# Designing a minibinder for a jacalin-type lectin domain

The target is a jacalin-type lectin domain-containing protein from Agaricales.

Target sequence: MSSEPFLSSISQTRSVGINQQNFESFNDLVRLGGFPVTQKLERISKIQVWGRDRIEGIEVTYIFKPDPFPQAPHILLHGLKMVRTRRCFLYSLPQLIALSIDRQFLVGVYGQRNAADNIGSISFVIFDEDNGRVEVKGPFGSPPRPGTAYGTFGHIVAFAGTEQSTFGLCALSMIKMDSHVNSFL

Starting binder sequence: MKERLEVFHDGEDKPAITVELEEEGNKITIKIYLAKGYSFSDPPVLAAALAAIYAAVRRRRRRRR

A model of the two together, with the target as the first chain:
Amino acid sequence: MSSEPFLSSISQTRSVGINQQNFESFNDLVRLGGFPVTQKLERISKIQVWGRDRIEGIEVTYIFKPDPFPQAPHILLHGLKMVRTRRCFLYSLPQLIALSIDRQFLVGVYGQRNAADNIGSISFVIFDEDNGRVEVKGPFGSPPRPGTAYGTFGHIVAFAGTEQSTFGLCALSMIKMDSHVNSFL
Amino acid sequence: MKERLEVFHDGEDKPAITVELEEEGNKITIKIYLAKGYSFSDPPVLAAALAAIYAAVRRRRRRRR
């Protein structure tokens, strides 16, 4: 059998959380310009989440490869960033994850659904190629409890999901890029 | 050649999971060690271990060159 060239592949996980047709959908890969433009996407450099009993918002910073000049990062926010100011009393606190530009990569996302099947908690697995260290950031959101876990691993390059203006983030899925071609690891 | 990766929970100084990957020819051996209190019956532990295996394979491929 002749060898095949390397091909990049993009996959999207099943969503976690509540997903209905009337919720606003988002796909950061599409938002950033679709597949031709995403060939310039290098990695996620920053993730910020908000939530207490459920994850209510997520803000992701995307870094692009130079072509040939450096490009500004793109910051995309989904859901609710802040607690309602009128009658809201800090039930949603920001939690920040900074992935450094020293070749740290998001290689896993996992957590727990809450009793209502919303995104209860979320944790991020970060690989630092320079020192060979893997670190789990989190869990963020509600404390772990008996229920349905979710998770995925791989080179996570973007997020997709659904949101609604008063509820915030409804569902989340991970977009993965893999350069392996029809071969085993 | 051998790769070793340690998975740390945020702020902890001891690893929760250690992954060792050894490749000899066409044979890959993967050893996973869990600290006390961690079990693969917990899906988050399994997810973190799989992510660590992926990271180890990625690091191995780059060092092969």

All structures here are computed, and the effect of each replacement is inferred from the predicted interface, not measured.

## Round 1: F8M and A47R

With F8M in the binder's first strand and A47R in its helix, the design ranks worse than the start. One replacement trades an aromatic ring for a flexible chain, and the other puts a long, charged side chain in place of a methyl group. The model cannot place either design reliably on the target, so contacts offer no explanation and neither replacement can be singled out. The starting design remains the current lead.

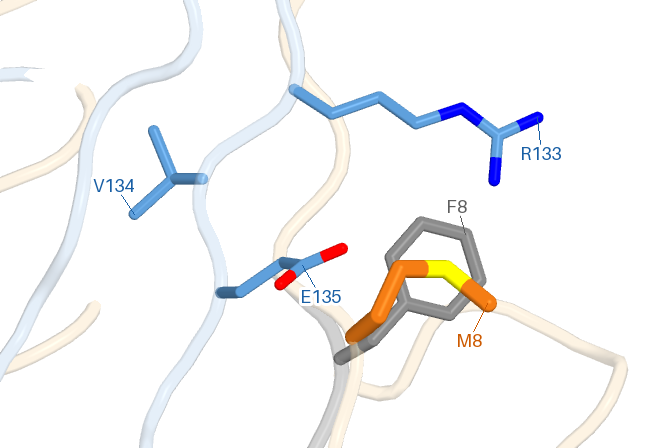
F8M is shown near target R133, V134 and E135, with the old side chain in gray, the new one in orange and target residues in blue. Only one of the repeated predictions is pictured each time, with dashes for its possible hydrogen bonds; the discussion ignores those that don't recur across predictions.

## Round 2: A55L

Replacing the binder's helical A55 with leucine weakens the modelled interaction. Leucine suits a helix but needs much more room than alanine. Crowding is a possible cause, although the binder's placement is too uncertain in both designs to show it. A55 stays.

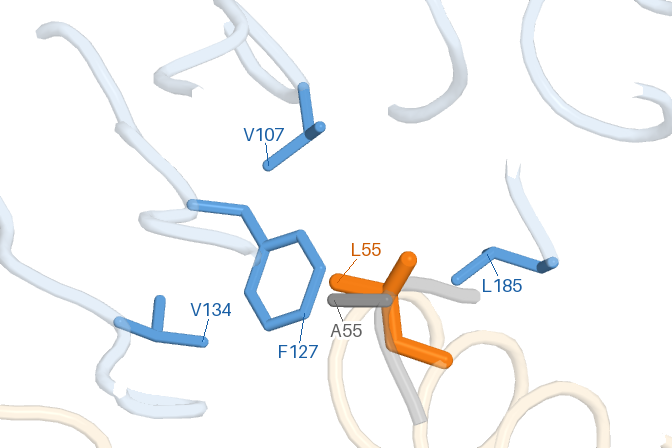
A55L is shown with target V107, F127, V134 and L185.

## Round 3: D10E

D10E, in a binder loop, leaves the ranking about where it was. The replacement keeps the negative charge and lengthens the side chain by a carbon. The current lead has no dependable placement, whereas in the variant E10 rests against target K137 and forms a backbone-to-backbone hydrogen bond with target V136. These contacts bring no clear advantage, and D10 is retained.

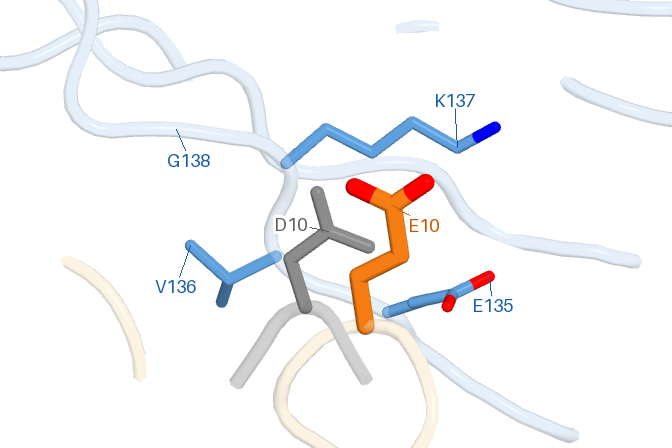
D10E is shown with target E135, V136, K137 and G138.

## Round 4: P43H

Predicted affinity increases with P43H, early in the binder's helix. The proline's contacts are unknown because that design cannot be placed with confidence, but the histidine lies against target A149. Its ring may supply useful contact surface, and removing proline also frees the backbone from a tight constraint. Either effect could contribute. The P43H design becomes the current lead.

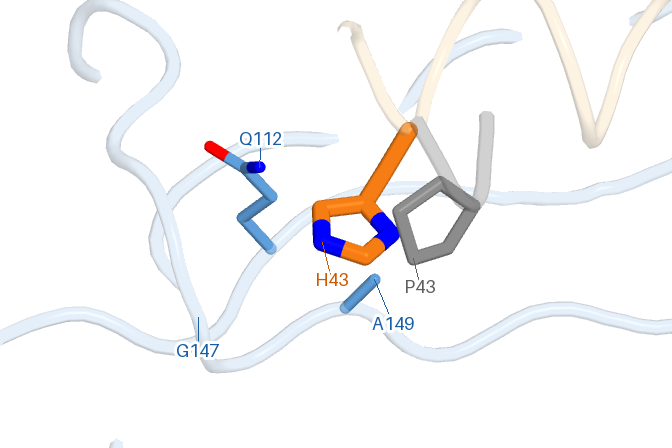
P43H is shown with target Q112, G147 and A149.

## Round 5: E6Q and R61E

Together, E6Q in the first strand and R61E in the helix make the modelled interaction much stronger. Binder position 6 keeps its backbone hydrogen bond to target V134 while shedding its negative charge. R61 had touched target F184 and hydrogen-bonded to the backbone of target V181, whereas E61 has no consistent partner on the target.

Elsewhere, binder R62 no longer sits close to the like-charged target R103. Relief of that repulsion may help, as may a lower positive charge on the arginine-rich end of the helix. The gain belongs to the pair, since neither replacement is tested alone, and both enter the current lead.

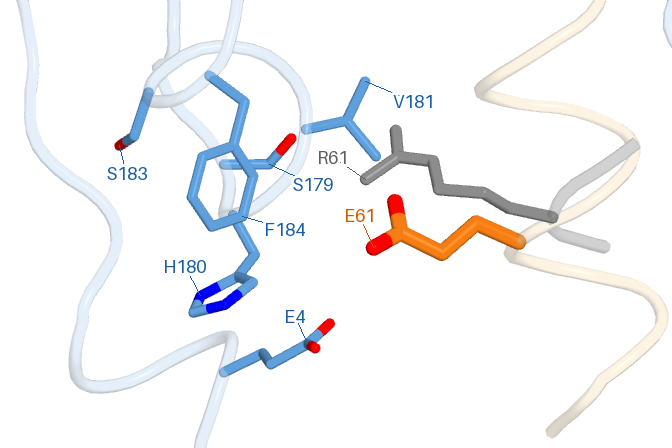
R61E is shown with target E4, S179, H180, V181, S183 and F184.

## Round 6: F8Y

F8Y makes little difference to predicted binding. In the binder's first strand, both rings lie against target R133, and both residues form backbone hydrogen bonds with target V134 and V136. This is strand pairing, which relies on main-chain atoms, and the added hydroxyl appears neither to disturb it nor to add anything. The current lead keeps F8.

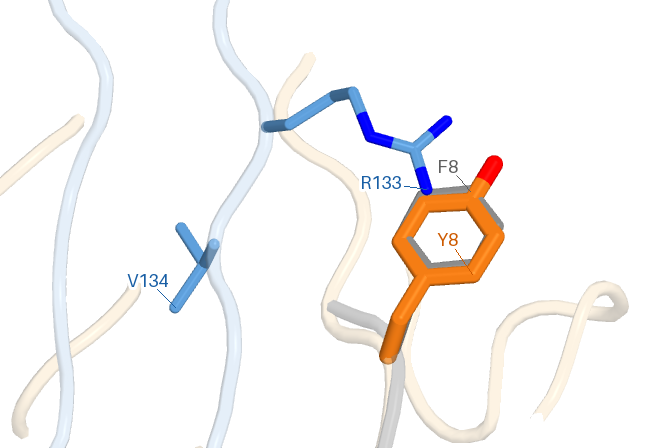
F8Y is shown with target R133 and V134.

## Round 7: R59H

The design is far less likely to bind, by the model, after R59H in the helix. Binder R59 lies against target F127 and hydrogen-bonds to the backbone of target E129 and D130. Histidine keeps only the F127 contact. In addition, binder L5 loses touch with target V134, and binder D10 comes close to the like-charged target E135.

Histidine is shorter, stiffer and mostly uncharged, so it may be a poor match for this acidic target loop. The changes along the binder's strand and loop suggest that the disturbance spreads. R59 stays.

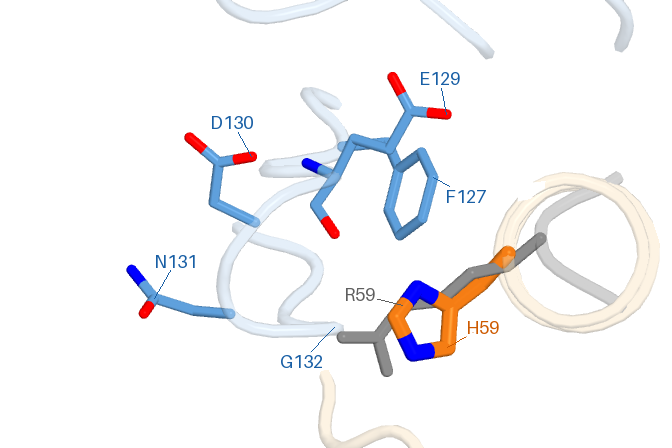
R59H is shown with target F127, E129, D130, N131 and G132.

## Round 8: H9F

H9F, in the loop just after the binder's first strand, brings a large increase in predicted affinity. Both side chains rest on target V136, but phenylalanine is entirely nonpolar and is plausibly the better partner for valine.

Other contacts shift too. Binder D10 gives up a salt bridge with target K137 and gains a hydrogen bond to the backbone of target G138. Binder H43 now meets target Y110, while binder Y54 leaves target V181. The benefit may therefore reflect a better seating of the whole binder. F9 is carried forward in the current lead.

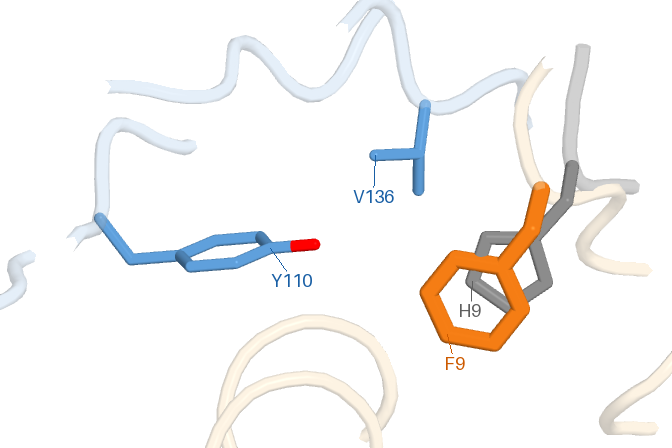
H9F is shown with target Y110 and V136.

## Round 9: V7W

With V7W in the first strand, the design ranks far worse. Binder V7 sits against target V134, and with tryptophan the model no longer finds a reliable arrangement for the complex. Valine is compact and favors strands, while the large indole ring probably cannot fit without disrupting the pairing. The current lead keeps V7.

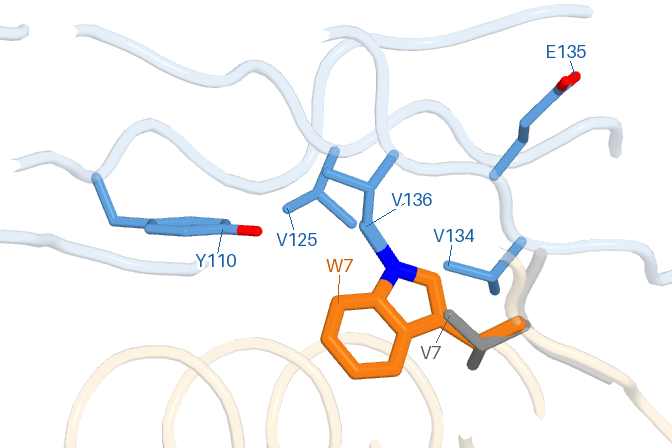
V7W is shown with target Y110, V125, V134, E135 and V136.

## Round 10: L5F and R62F

Combining L5F in the first strand with R62F in the helix leaves the modelled interaction about as strong as before. Binder L5 touches target F127, G132 and V134, and F5 retains F127 and G132. In the current lead, binder R62 lies against target E129 and forms a salt bridge with it, but is again near target R103. F62 has neither charge interaction and instead contacts target F105, F127, E129 and H155.

Binder A52 also gains contact with target V134, and binder R59 loses its hydrogen bond to target D130. New aromatic packing may roughly offset the losses, though the two replacements cannot be judged separately. Neither is kept.

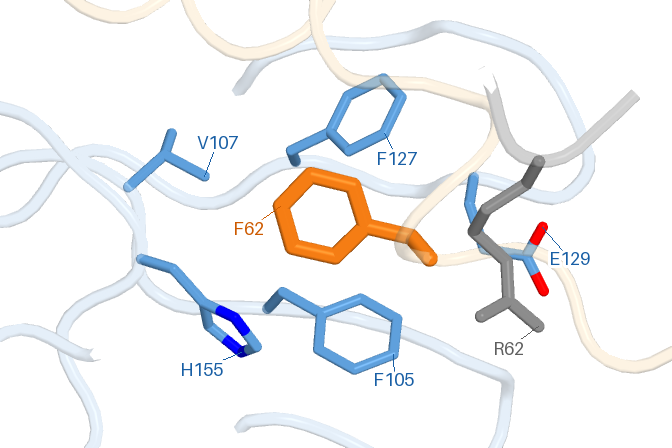
R62F is shown with target F105, V107, F127, E129 and H155, with the old binder laid onto the new pose.

## Round 11: R59K

Predicted affinity hardly moves with R59K. In the binder's helix, lysine still touches target F127 but lacks arginine's contact with target E129 and its hydrogen bonds to the E129 and D130 backbone. Binder R58 gains a contact with target H155.

Compare round 7, where histidine loses the same hydrogen bonds and fares much worse. Those bonds alone seem unable to explain the difference. What lysine and arginine share is a long, flexible, positive side chain, which may be what suits this acidic loop. R59 remains in the current lead.

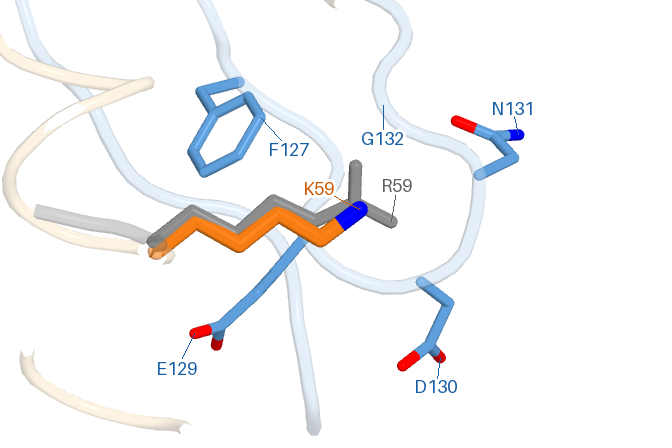
R59K is shown with target F127, E129, D130, N131 and G132.

## Round 12: P44V and A52Y

The helix replacements P44V and A52Y are together expected to hurt binding severely. In the current lead, binder P44 rests on target Y110 and binder A52 only grazes target V134. The variant has no trustworthy placement. Tyrosine may be too bulky at position 52, or valine may alter the early part of the helix and its fit against Y110. This round cannot separate the two, and both are dropped.

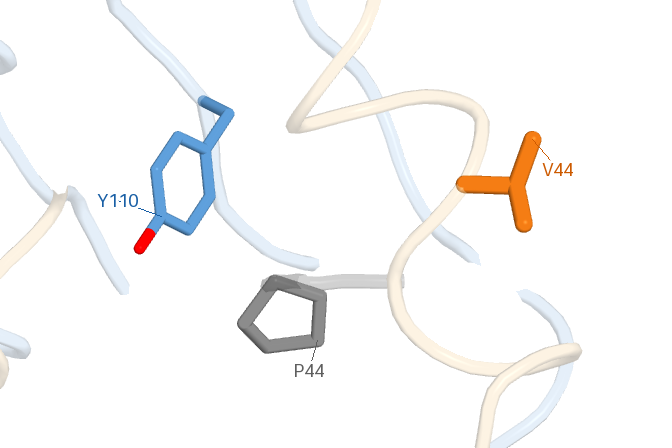
P44V is shown with target Y110, with the variant laid onto the earlier design's pose.

## Round 13: R58I

R58I ranks about level with the current lead. Binder R58 reaches from the helix to target F105, whereas the shorter, branched isoleucine makes no lasting target contact. Since both the contact and the charge can go at little cost, this position seems to contribute little. R58 is retained.

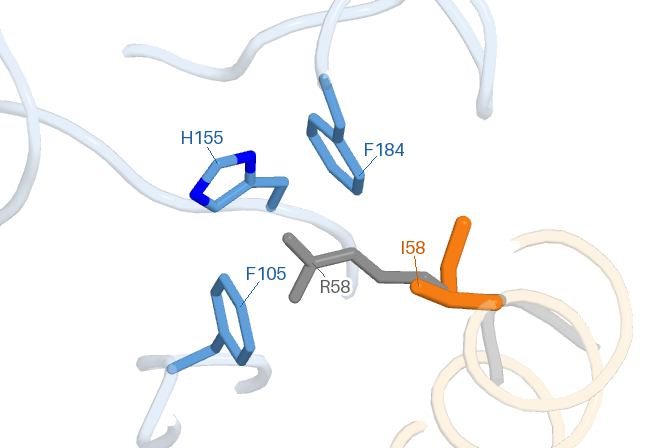
R58I is shown with target F105, H155 and F184.

## Round 14: A55L and R62Y

The modelled interaction gets much weaker when A55L and R62Y are combined in the helix. Beforehand, binder A55 sits against target F127, and binder R62 forms a salt bridge with target E129 while lying near target R103. Afterwards, the binder's position is too uncertain to assign contacts.

A55L is the likelier cause, because it also ranks worse alone in round 2, while an aromatic residue at position 62 is tolerated alongside L5F in round 10. Leucine may crowd target F127, though tyrosine could share the blame. The current lead is unchanged.

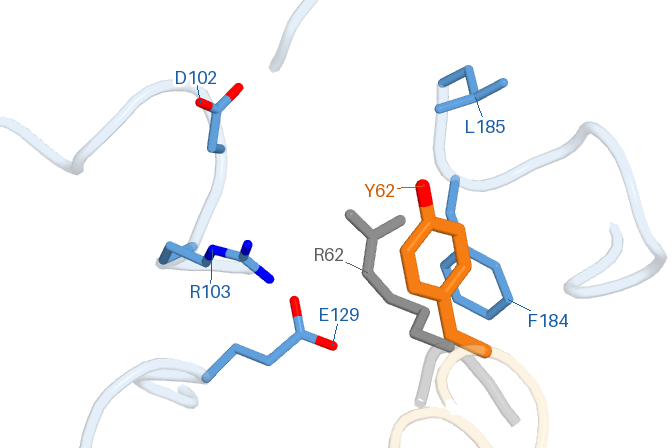
R62Y is shown with target D102, R103, E129, F184 and L185, with the variant laid onto the earlier design's pose.

## Round 15: A51I

Predicted affinity decreases sharply with A51I in the helix. Binder A51 fits against target V107 and V125. Isoleucine keeps these partners and also reaches target G108, Y110 and F153.

Its neighbors, however, lose contacts: binder H43 with target Y110, binder L50 with target F153, and binder Y54 with target H155. The larger, branched side chain probably acts as a wedge that displaces the helix. A residue can touch more of the target while the interface as a whole fits less well. A51 stays.

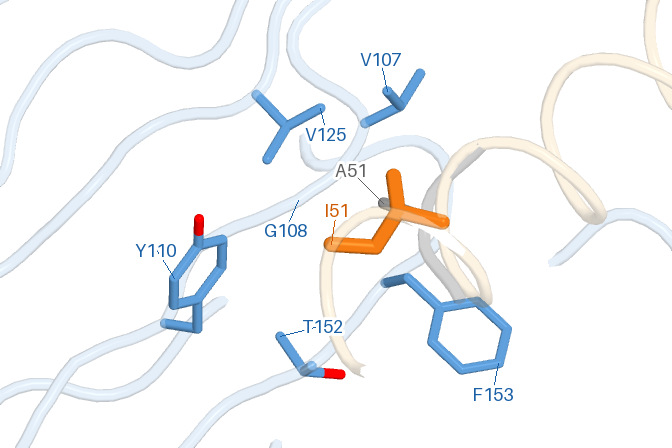
A51I is shown with target V107, G108, Y110, V125, T152 and F153.

## Round 16: Q6L

Q6L has no appreciable effect on the ranking. Glutamine and leucine at this position in the binder's first strand make the same backbone hydrogen bonds to target G132 and V134. The main chain appears to do the work, leaving some freedom in the side chain. Q6 is kept.

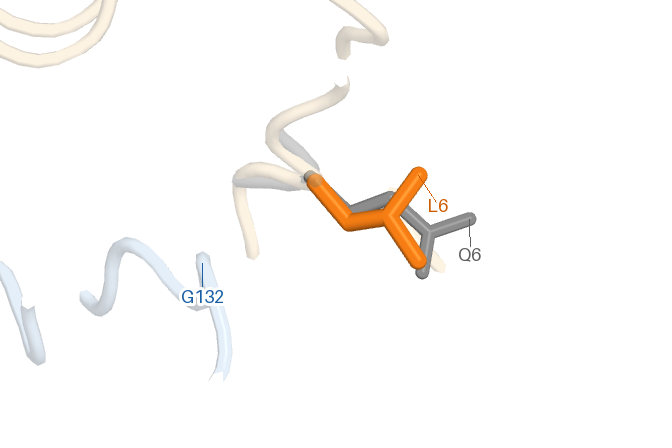
Q6L is shown with target G132.

## The final design

The best design carries E6Q, H9F, P43H and R61E. It ranks far better than the start, and its interface is predicted with confidence.

Final binder sequence: MKERLQVFFDGEDKPAITVELEEEGNKITIKIYLAKGYSFSDHPVLAAALAAIYAAVRRRERRRR

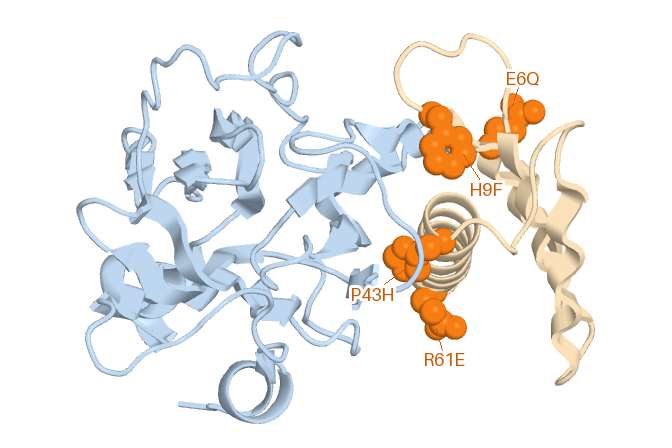
The whole final complex is shown with the target in pale blue, the binder in pale orange and the side chains that differ from the start as orange spheres.

## What this target wants from a binder

The predictions favor a binder that combines strand pairing with a closely fitted helix. Binder positions 6, 8 and 10 hydrogen-bond through their backbones to the target stretch containing G132, V134 and V136, and each tolerates at least one other side chain. The nonpolar residues between them appear more selective. Compact valine is strongly preferred to tryptophan at position 7, against target V134, and phenylalanine to histidine at position 9, against target V136.

Along the helix, the predictions favor small residues at binder positions 51 and 55, facing target V107, V125 and F127. Histidine is preferred to proline at position 43, beside target Y110 and A149. Binder P44 and A47 also meet target Y110, and binder L50 and Y54 cover target F153, although none of these is tested alone.

Near the acidic target loop at E129 and D130, a long, positive side chain is favored at binder position 59, with arginine and lysine about equal and histidine much worse. Positive charge seems less important at binder positions 58 and 62, and glutamate at 61 is favored when paired with Q6. Above all, the predictions argue against adding bulk where the binder already fits closely, at positions 7, 51 and 55 and possibly 52.